The nanobody covered a largely helical, acidic surface of a KTSC domain-containing protein from Methanobrevibacter arboriphilus, along with adjoining loops and a small hydrophobic patch. All structures and binding effects here were predicted by computer, not measured.

Target sequence: MDRVPVNSKDLASVGYDPITQTLEVELLNKKIYHFYGVSNADHEDLLSADSHGTYFSKYIKEKYPYKKL

Starting nanobody, numbered sequentially along the chain: QVQLVESGGGLVQAGGSLRLSCAASGFTNTFIHRAWFRRAPGKEREFVAAITGVYGSTYYTDSVKGRFTISRDHAKNTVSLQMNSLRPEDTAVYYCARFTNLRSFGSEENVKYWGQGTRVTVSA

This is the structural model for those sequences.
Amino acid sequence: MDRVPVNSKDLASVGYDPITQTLEVELLNKKIYHFYGVSNADHEDLLSADSHGTYFSKYIKEKYPYKKL
Amino acid sequence: QVQLVESGGGLVQAGGSLRLSCAASGFTNTFIHRAWFRRAPGKEREFVAAITGVYGSTYYTDSVKGRFTISRDHAKNTVSLQMNSLRPEDTAVYYCARFTNLRSFGSEENVKYWGQGTRVTVSA
């Protein structure tokens, strides 16, 4: 999955597949996660947010089931 | 420093067209959501149109649907509002806005940054 870099203290890059609704998140420690059932709105708001890490922790990390890759 | 600068306002006859532009500078994030609001004389500022930062999805208030088109030039980090079939009731100061929440984009309380505004006057 292609990812775009983000300017964040916690996240390195973010990718999203709207067909499968899968969000891929690379952390600065190089760990990669898939979050499932992530809405287009949450993906866009994550990327548009002033703090990507704060949005991720508040609205993604605890809301969606995930798998560590 | 973050800045939104509108341009393209002016005087136009009813039925005419104008194209507004909003240049964004100083933003490190290239995925910012943007909107146009307007304030008619004696009225509160109201939502006109929005475009999302990632997918470019567009939203319009009912009174401008089919007449106004919001668009984005990602390379220039500009957002434009093409206003066709203008009516006297479209007379207002038009503001470019940066908002952060798609679920509440029509509310000015969700606007993080405002431009200074550009005046549009539509004469009968």
């Amino acid at each position: 999955m292609d990812r775009v870099p983000v300017n964040s203290k916690d996240l390195a890059s973010v990718g999203y597949d709207p067909i499968t609704q899968t969000l891929e998140v690379e952390l600065l420690n190089k760990k990669i996660y898939h979050f499932y059932g992530v809405s287009n709105a949450d993906h866009e708001d994550l990327l548009s947010a002033d703090s990507h890490g704060t949005y991720f922790s508040k609205y993604i990390k605890e809301k969606y089931p995930y798998k560590k890759l | 420093q973050v800045q939104l600068v509108e341009s393209g306002g002016g005087l136009v006859q009813a039925g005419g067209s104008l194209r507004l532009s909003c240049a964004a500078s100083g933003f490190t994030n290239t995925f910012i959501h943007r909107a146009w609001f307007r304030r008619a004389p004696g009225k509160e500022r109201e939502f006109v149109a929005a475009i999302t930062g990632v997918y470019g999805s567009t939203y319009y208030t009912d009174s401008v649907k089919g007449r106004f088109t919001i668009s984005r030039d990602h390379a220039k980090n500009t957002v434009s509002l093409q206003m066709n079939s203008l009516r006297p009731e479209d007379t207002a100061v038009y503001y470019c806005a940066r908002f952060t929440n798609l679920r509440s984009f029509g509310s000015e309380e969700n606007v993080k940054y405002w431009g200074q505004g550009t005046r549009v006057t539509v004469s009968a």

Each candidate was built on and compared with the reference, meaning the best design so far.

## Candidate 1

The Phe99Tyr variant was predicted to bind about as well as the starting design, which remained the reference. Either ring at this CDR3 position only grazed target Ser48, and the added hydroxyl found no partner on the target.

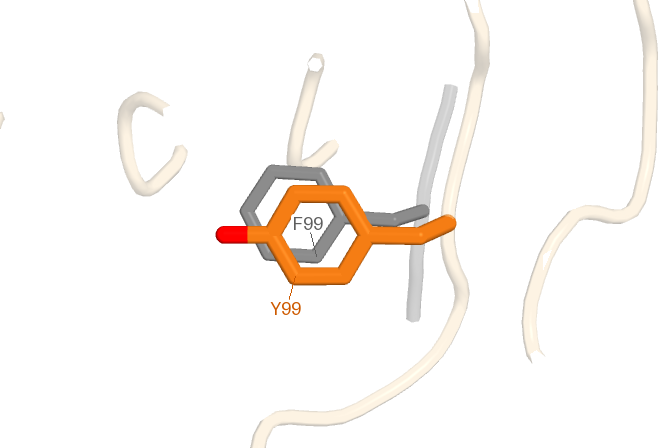
Phe99Tyr, with the old side chain gray and the new one orange; target residues, blue in these close-ups, are too distant to appear here. These views use one predicted model apiece and draw its polar contacts as dashes; the text follows the consensus of the predictions, so the two can differ.

## Candidate 2

Thr52Tyr + Val54His + Arg103Val performed worse than the reference in the predictions. It replaced two CDR2 residues contacting target Glu44, plus a CDR3 arginine salt-bridged to target Asp42 and Asp45. No reliable pose emerged, so the cause stayed unresolved.

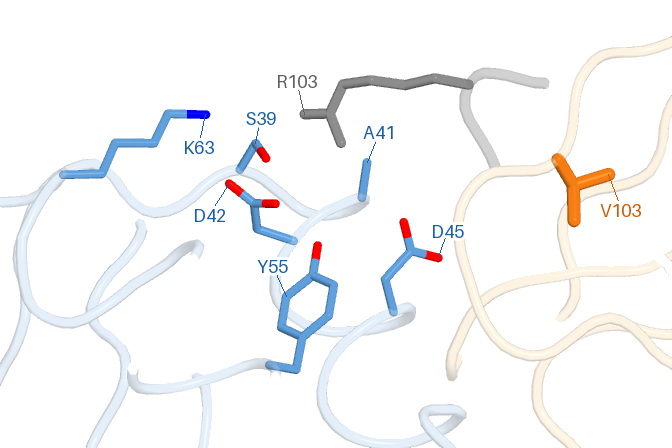
Arg103Val laid onto the reference pose, near target Asp42, Asp45 and Lys63.

## Candidate 3

The sequence containing Thr52Ser + Thr100Leu + Asn101Arg was modelled to bind far more tightly and became the reference. Ser52 kept the hydrogen bond to target Glu44, and position 100 stayed peripheral. Where Asn101 had only brushed target Asp45, Arg101 formed a salt bridge, lay against target Tyr55 and Tyr59, and hydrogen-bonded to the latter. A long cation plausibly suited this acidic, aromatic spot, though its share of the gain was not isolated.

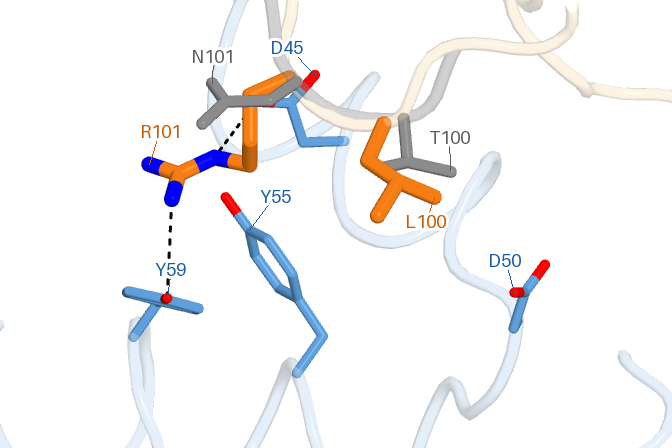
Asn101Arg and Thr100Leu with target Asp45, Asp50, Tyr55 and Tyr59.

## Candidate 4

The Asn29Ser + Phe31Tyr + Arg101Asn mutant was expected to bind much as the reference did, and was not kept. The Arg101 salt bridge disappeared and position 31 lost target Val4, while binder Thr28 picked up target Asn7 and Asp50. Gains and losses may have cancelled.

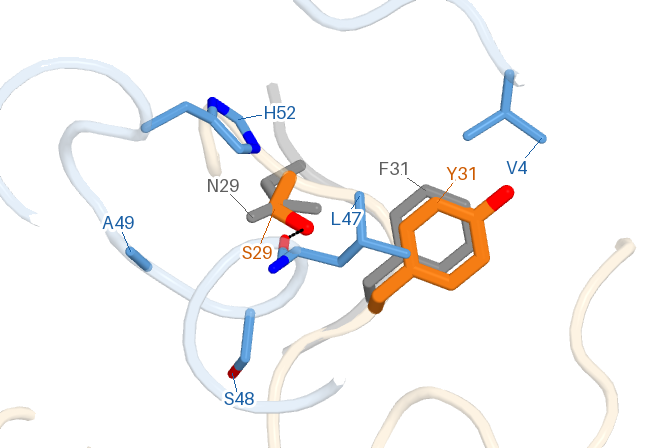
Asn29Ser and Phe31Tyr with target Val4, Leu47, Ser48 and Ala49.

## Candidate 5

Under Phe31Asp + Phe99Tyr, predicted affinity fell sharply. Phe31 in CDR1 had covered target Val4 and Leu47, whereas aspartate kept only the backbone hydrogen bond to target Ser48. Since Phe99Tyr alone had been neutral, the likelier cause was a carboxylate facing a hydrophobic patch on an already acidic surface.

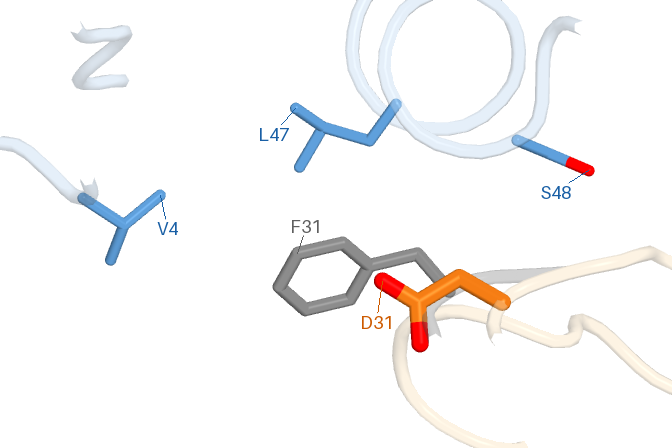
Phe31Asp with target Val4, Leu47 and Ser48.

## Candidate 6

With Phe99Tyr + Leu100Val, computed binding deteriorated. Both positions remained marginal to the interface, but binder Arg101 lost its salt bridge, and two CDR2 backbone hydrogen bonds to target Glu44 vanished. The effect may have been indirect, through loop shape.

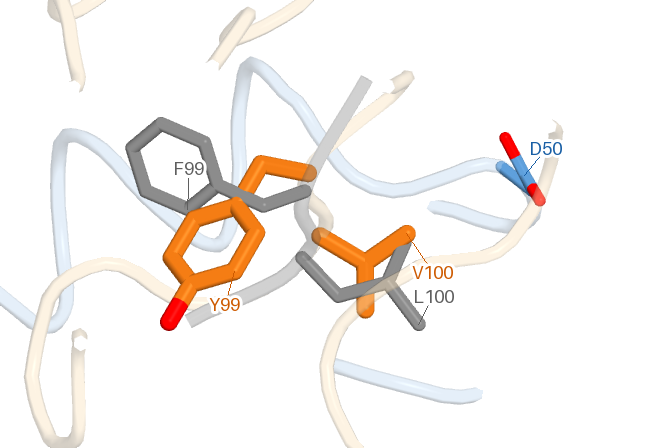
Leu100Val and Phe99Tyr with target Asp50.

## Candidate 7

The Gly53Asp variant was predicted to bind far worse. Gly53 in CDR2 had skimmed target Glu44. Aspartate made no stable contact, and binder Val54 lost its backbone hydrogen bond to that glutamate. Charge repulsion or a backbone shape that needed glycine could explain this.

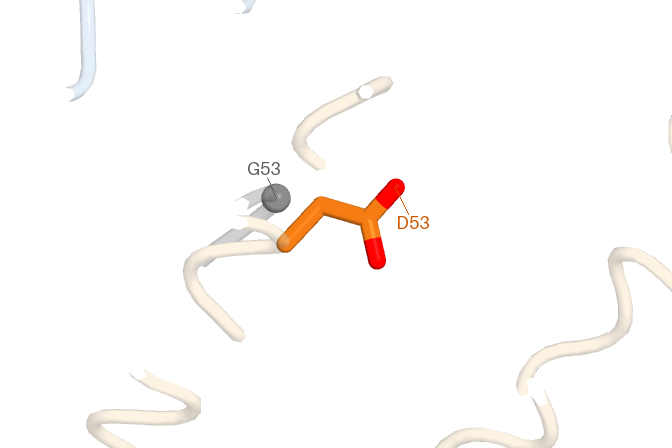
Gly53Asp, with no target residue near enough to draw.

## Candidate 8

Val54Tyr + Leu102Met outperformed the reference in the predictions and replaced it. Tyr54 retained valine's contacts with target Glu44 and Leu47 and also reached Val4 and His43. Met102 kept the backbone hydrogen bond to target Asp45 but lost leucine's packing. The ring's broader coverage was the more visible explanation, although the edits came together.

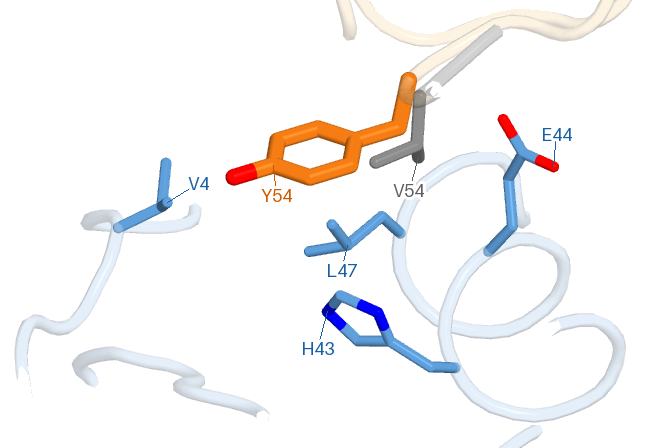
Val54Tyr with target Val4, His43, Glu44 and Leu47.

## Candidate 9

The sequence containing His33Thr was modelled to bind far more loosely. His33 in CDR1 had nestled against target Glu44 and Ser48 and hydrogen-bonded to Asp45. Threonine may have been too short for that role, but the variant could not be placed reliably.

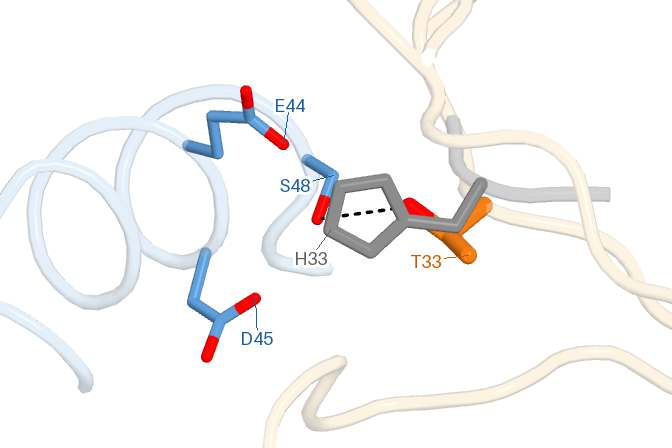
His33Thr with target Glu44, Asp45 and Ser48.

## Candidate 10

The Asn29Ser mutant was expected to bind more avidly and was carried forward. Asparagine had hydrogen-bonded to the backbone of target Leu47, Ser48 and Ala49. Serine kept the Leu47 bond and rested against Ser48, while binder Thr28 gained packing with target Asn7 and a hydrogen bond to the Asp50 backbone. The smaller residue perhaps let CDR1 settle closer.

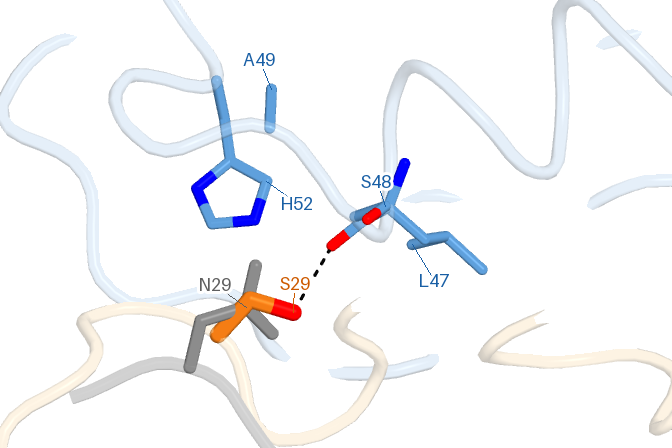
Asn29Ser with target Leu47, Ser48, Ala49 and His52.

## Candidate 11

Under Gly53Leu + Tyr54Gln, predicted affinity dropped steeply. Leu53 gained contact with target Glu44, but Gln54 packed only against target His43, and binder Tyr55 lost its backbone hydrogen bond to Glu44. Losing either the ring or the glycine could have been responsible.

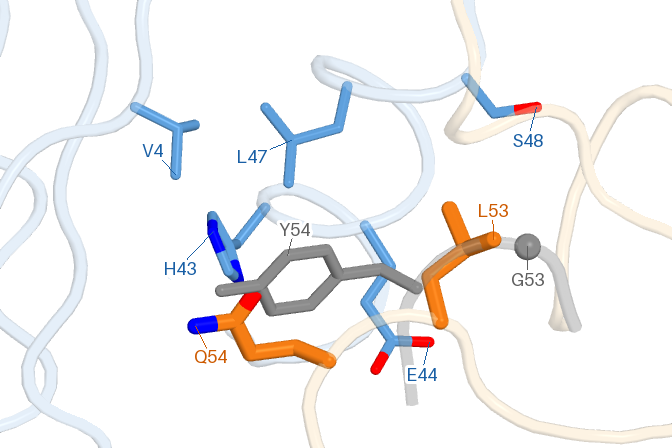
Tyr54Gln and Gly53Leu with target Val4, His43, Glu44 and Leu47.

## Candidate 12

With Phe31Tyr, computed binding was essentially unchanged, and phenylalanine stayed. Tyrosine lost target Val4 but preserved the Leu47 packing and the backbone bond to Ser48, suggesting that a ring over Leu47 was what mattered.

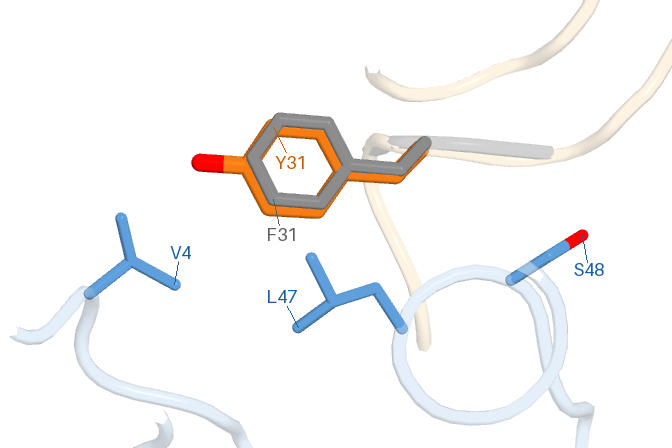
Phe31Tyr with target Val4, Leu47 and Ser48.

## Candidate 13

The His33Asn + Tyr54Val variant was predicted to bind far worse. Asn33 scarcely reached target Glu44 and Ser48 and lacked the Asp45 hydrogen bond, while Val54 gave up target Val4 and His43. Both smaller side chains probably contributed.

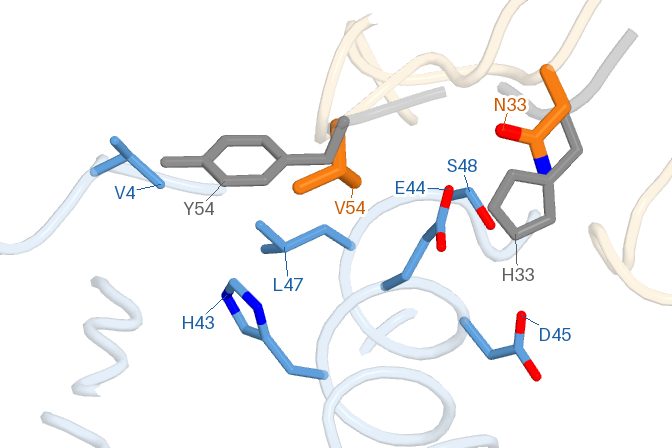
Tyr54Val and His33Asn with target Val4, His43, Glu44, Asp45 and Ser48.

## Candidate 14

His33Tyr + Arg98Lys + Leu100Arg performed far worse than the reference in the predictions. Tyr33 engaged target Glu44, Asp45 and Ser48 extensively, and Arg100 stayed peripheral. Lys98 kept the salt bridge to target Asp50 but lost arginine's hydrogen bond to the Ser48 side chain, and binder Phe31 lost its backbone bond to that serine. With gains alongside losses, the contacts did not clearly explain so large a drop.

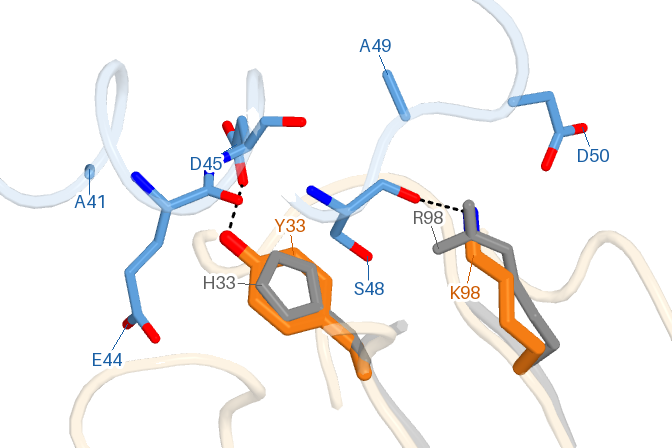
His33Tyr and Arg98Lys with target Glu44, Asp45, Ser48 and Asp50.

## Candidate 15

The sequence containing Phe27Asn + Arg101Asn was modelled to bind far more loosely. Asn101 lost arginine's salt bridge to target Asp45 and its packing against Tyr59. Phe27 had hardly met the target, yet the neighbouring Thr28 lost its contacts too, so the ring may have supported CDR1.

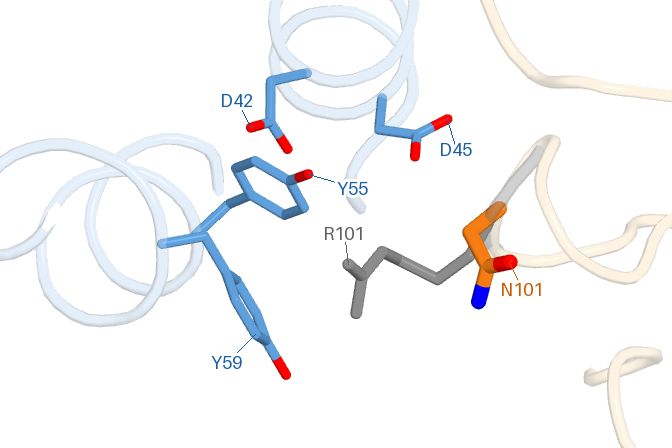
Arg101Asn with target Asp42, Asp45, Tyr55 and Tyr59.

## Candidate 16

The Tyr54Ser mutant was expected to bind far less avidly. Serine touched only target Leu47, abandoning Val4, His43 and Glu44, and binder positions 54 and 55 both lost their backbone bonds to Glu44. This single edit suggested that the ring both covered surface and steadied CDR2.

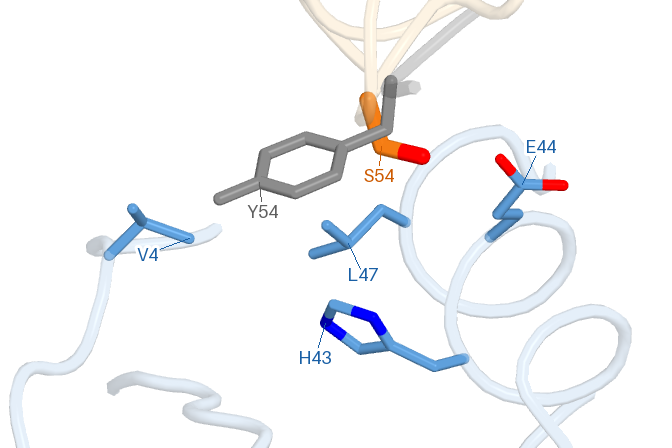
Tyr54Ser with target Val4, His43, Glu44 and Leu47.

## Candidate 17

Under Tyr54Asn, predicted affinity fell sharply. Asparagine likewise kept only target Leu47. A somewhat larger polar side chain was apparently no substitute for a broad aromatic face.

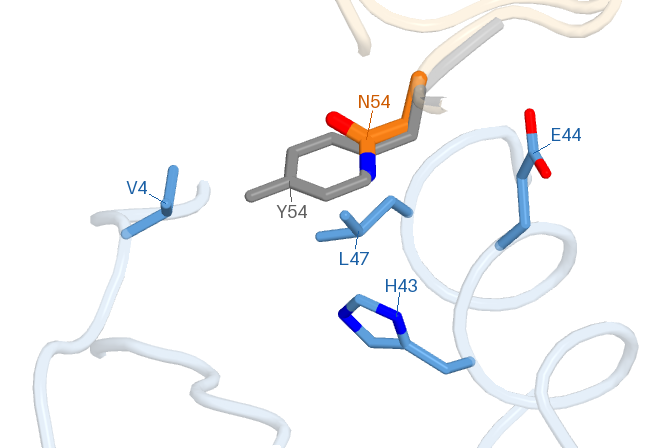
Tyr54Asn with target Val4, His43, Glu44 and Leu47.

## Candidate 18

With Tyr55His + Tyr113Val, computed binding deteriorated. Binder His55 hydrogen-bonded to target Asn40 but lost tyrosine's packing there and its hydrogen bond to target His43. In CDR3, Val113 lost a faint contact with target Asp50. The two effects could not be separated.

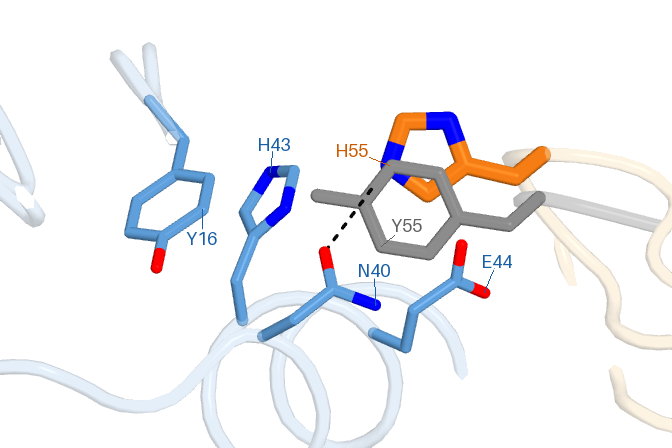
Tyr55His with target Tyr16, Asn40, His43 and Glu44.

## What the predictions favored

Candidate 10 was the best overall, with far better predicted binding than the start. It carried Asn29Ser + Thr52Ser + Val54Tyr + Thr100Leu + Asn101Arg + Leu102Met.

Final sequence: QVQLVESGGGLVQAGGSLRLSCAASGFTSTFIHRAWFRRAPGKEREFVAAISGYYGSTYYTDSVKGRFTISRDHAKNTVSLQMNSLRPEDTAVYYCARFLRMRSFGSEENVKYWGQGTRVTVSA

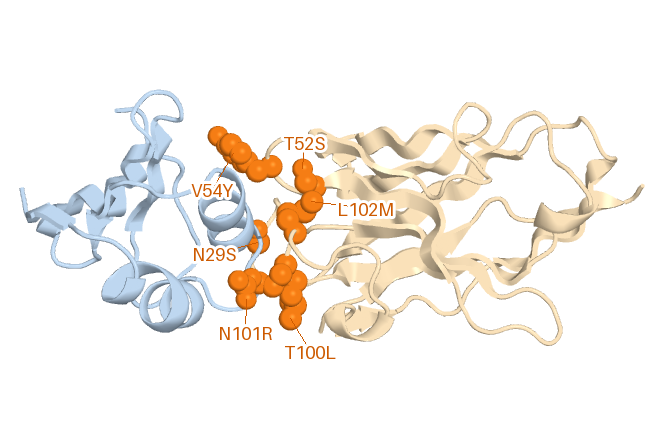
The final complex, with the target pale blue, the binder pale orange and side chains changed from the start as orange spheres.

The predictions favored aromatic cover for target Val4 and Leu47, from tyrosine at binder position 54 and phenylalanine or tyrosine at 31. Single edits also supported histidine at 33, a small serine at 29 and glycine at 53, beside the CDR2 backbone that held target Glu44. Binder Arg98 and Lys112 paired with target Asp50, Arg101 paired with target Asp45, and binder Tyr55 hydrogen-bonded to target His43, although none of these was edited alone.

The clearest things to avoid were small polar residues at 54, threonine at 33, and aspartate at 53 or, probably, 31. Extra contacts alone were a poor guide, since a richly connected Tyr33 belonged to a far worse candidate, while Ser29 gave up hydrogen bonds and improved predicted binding.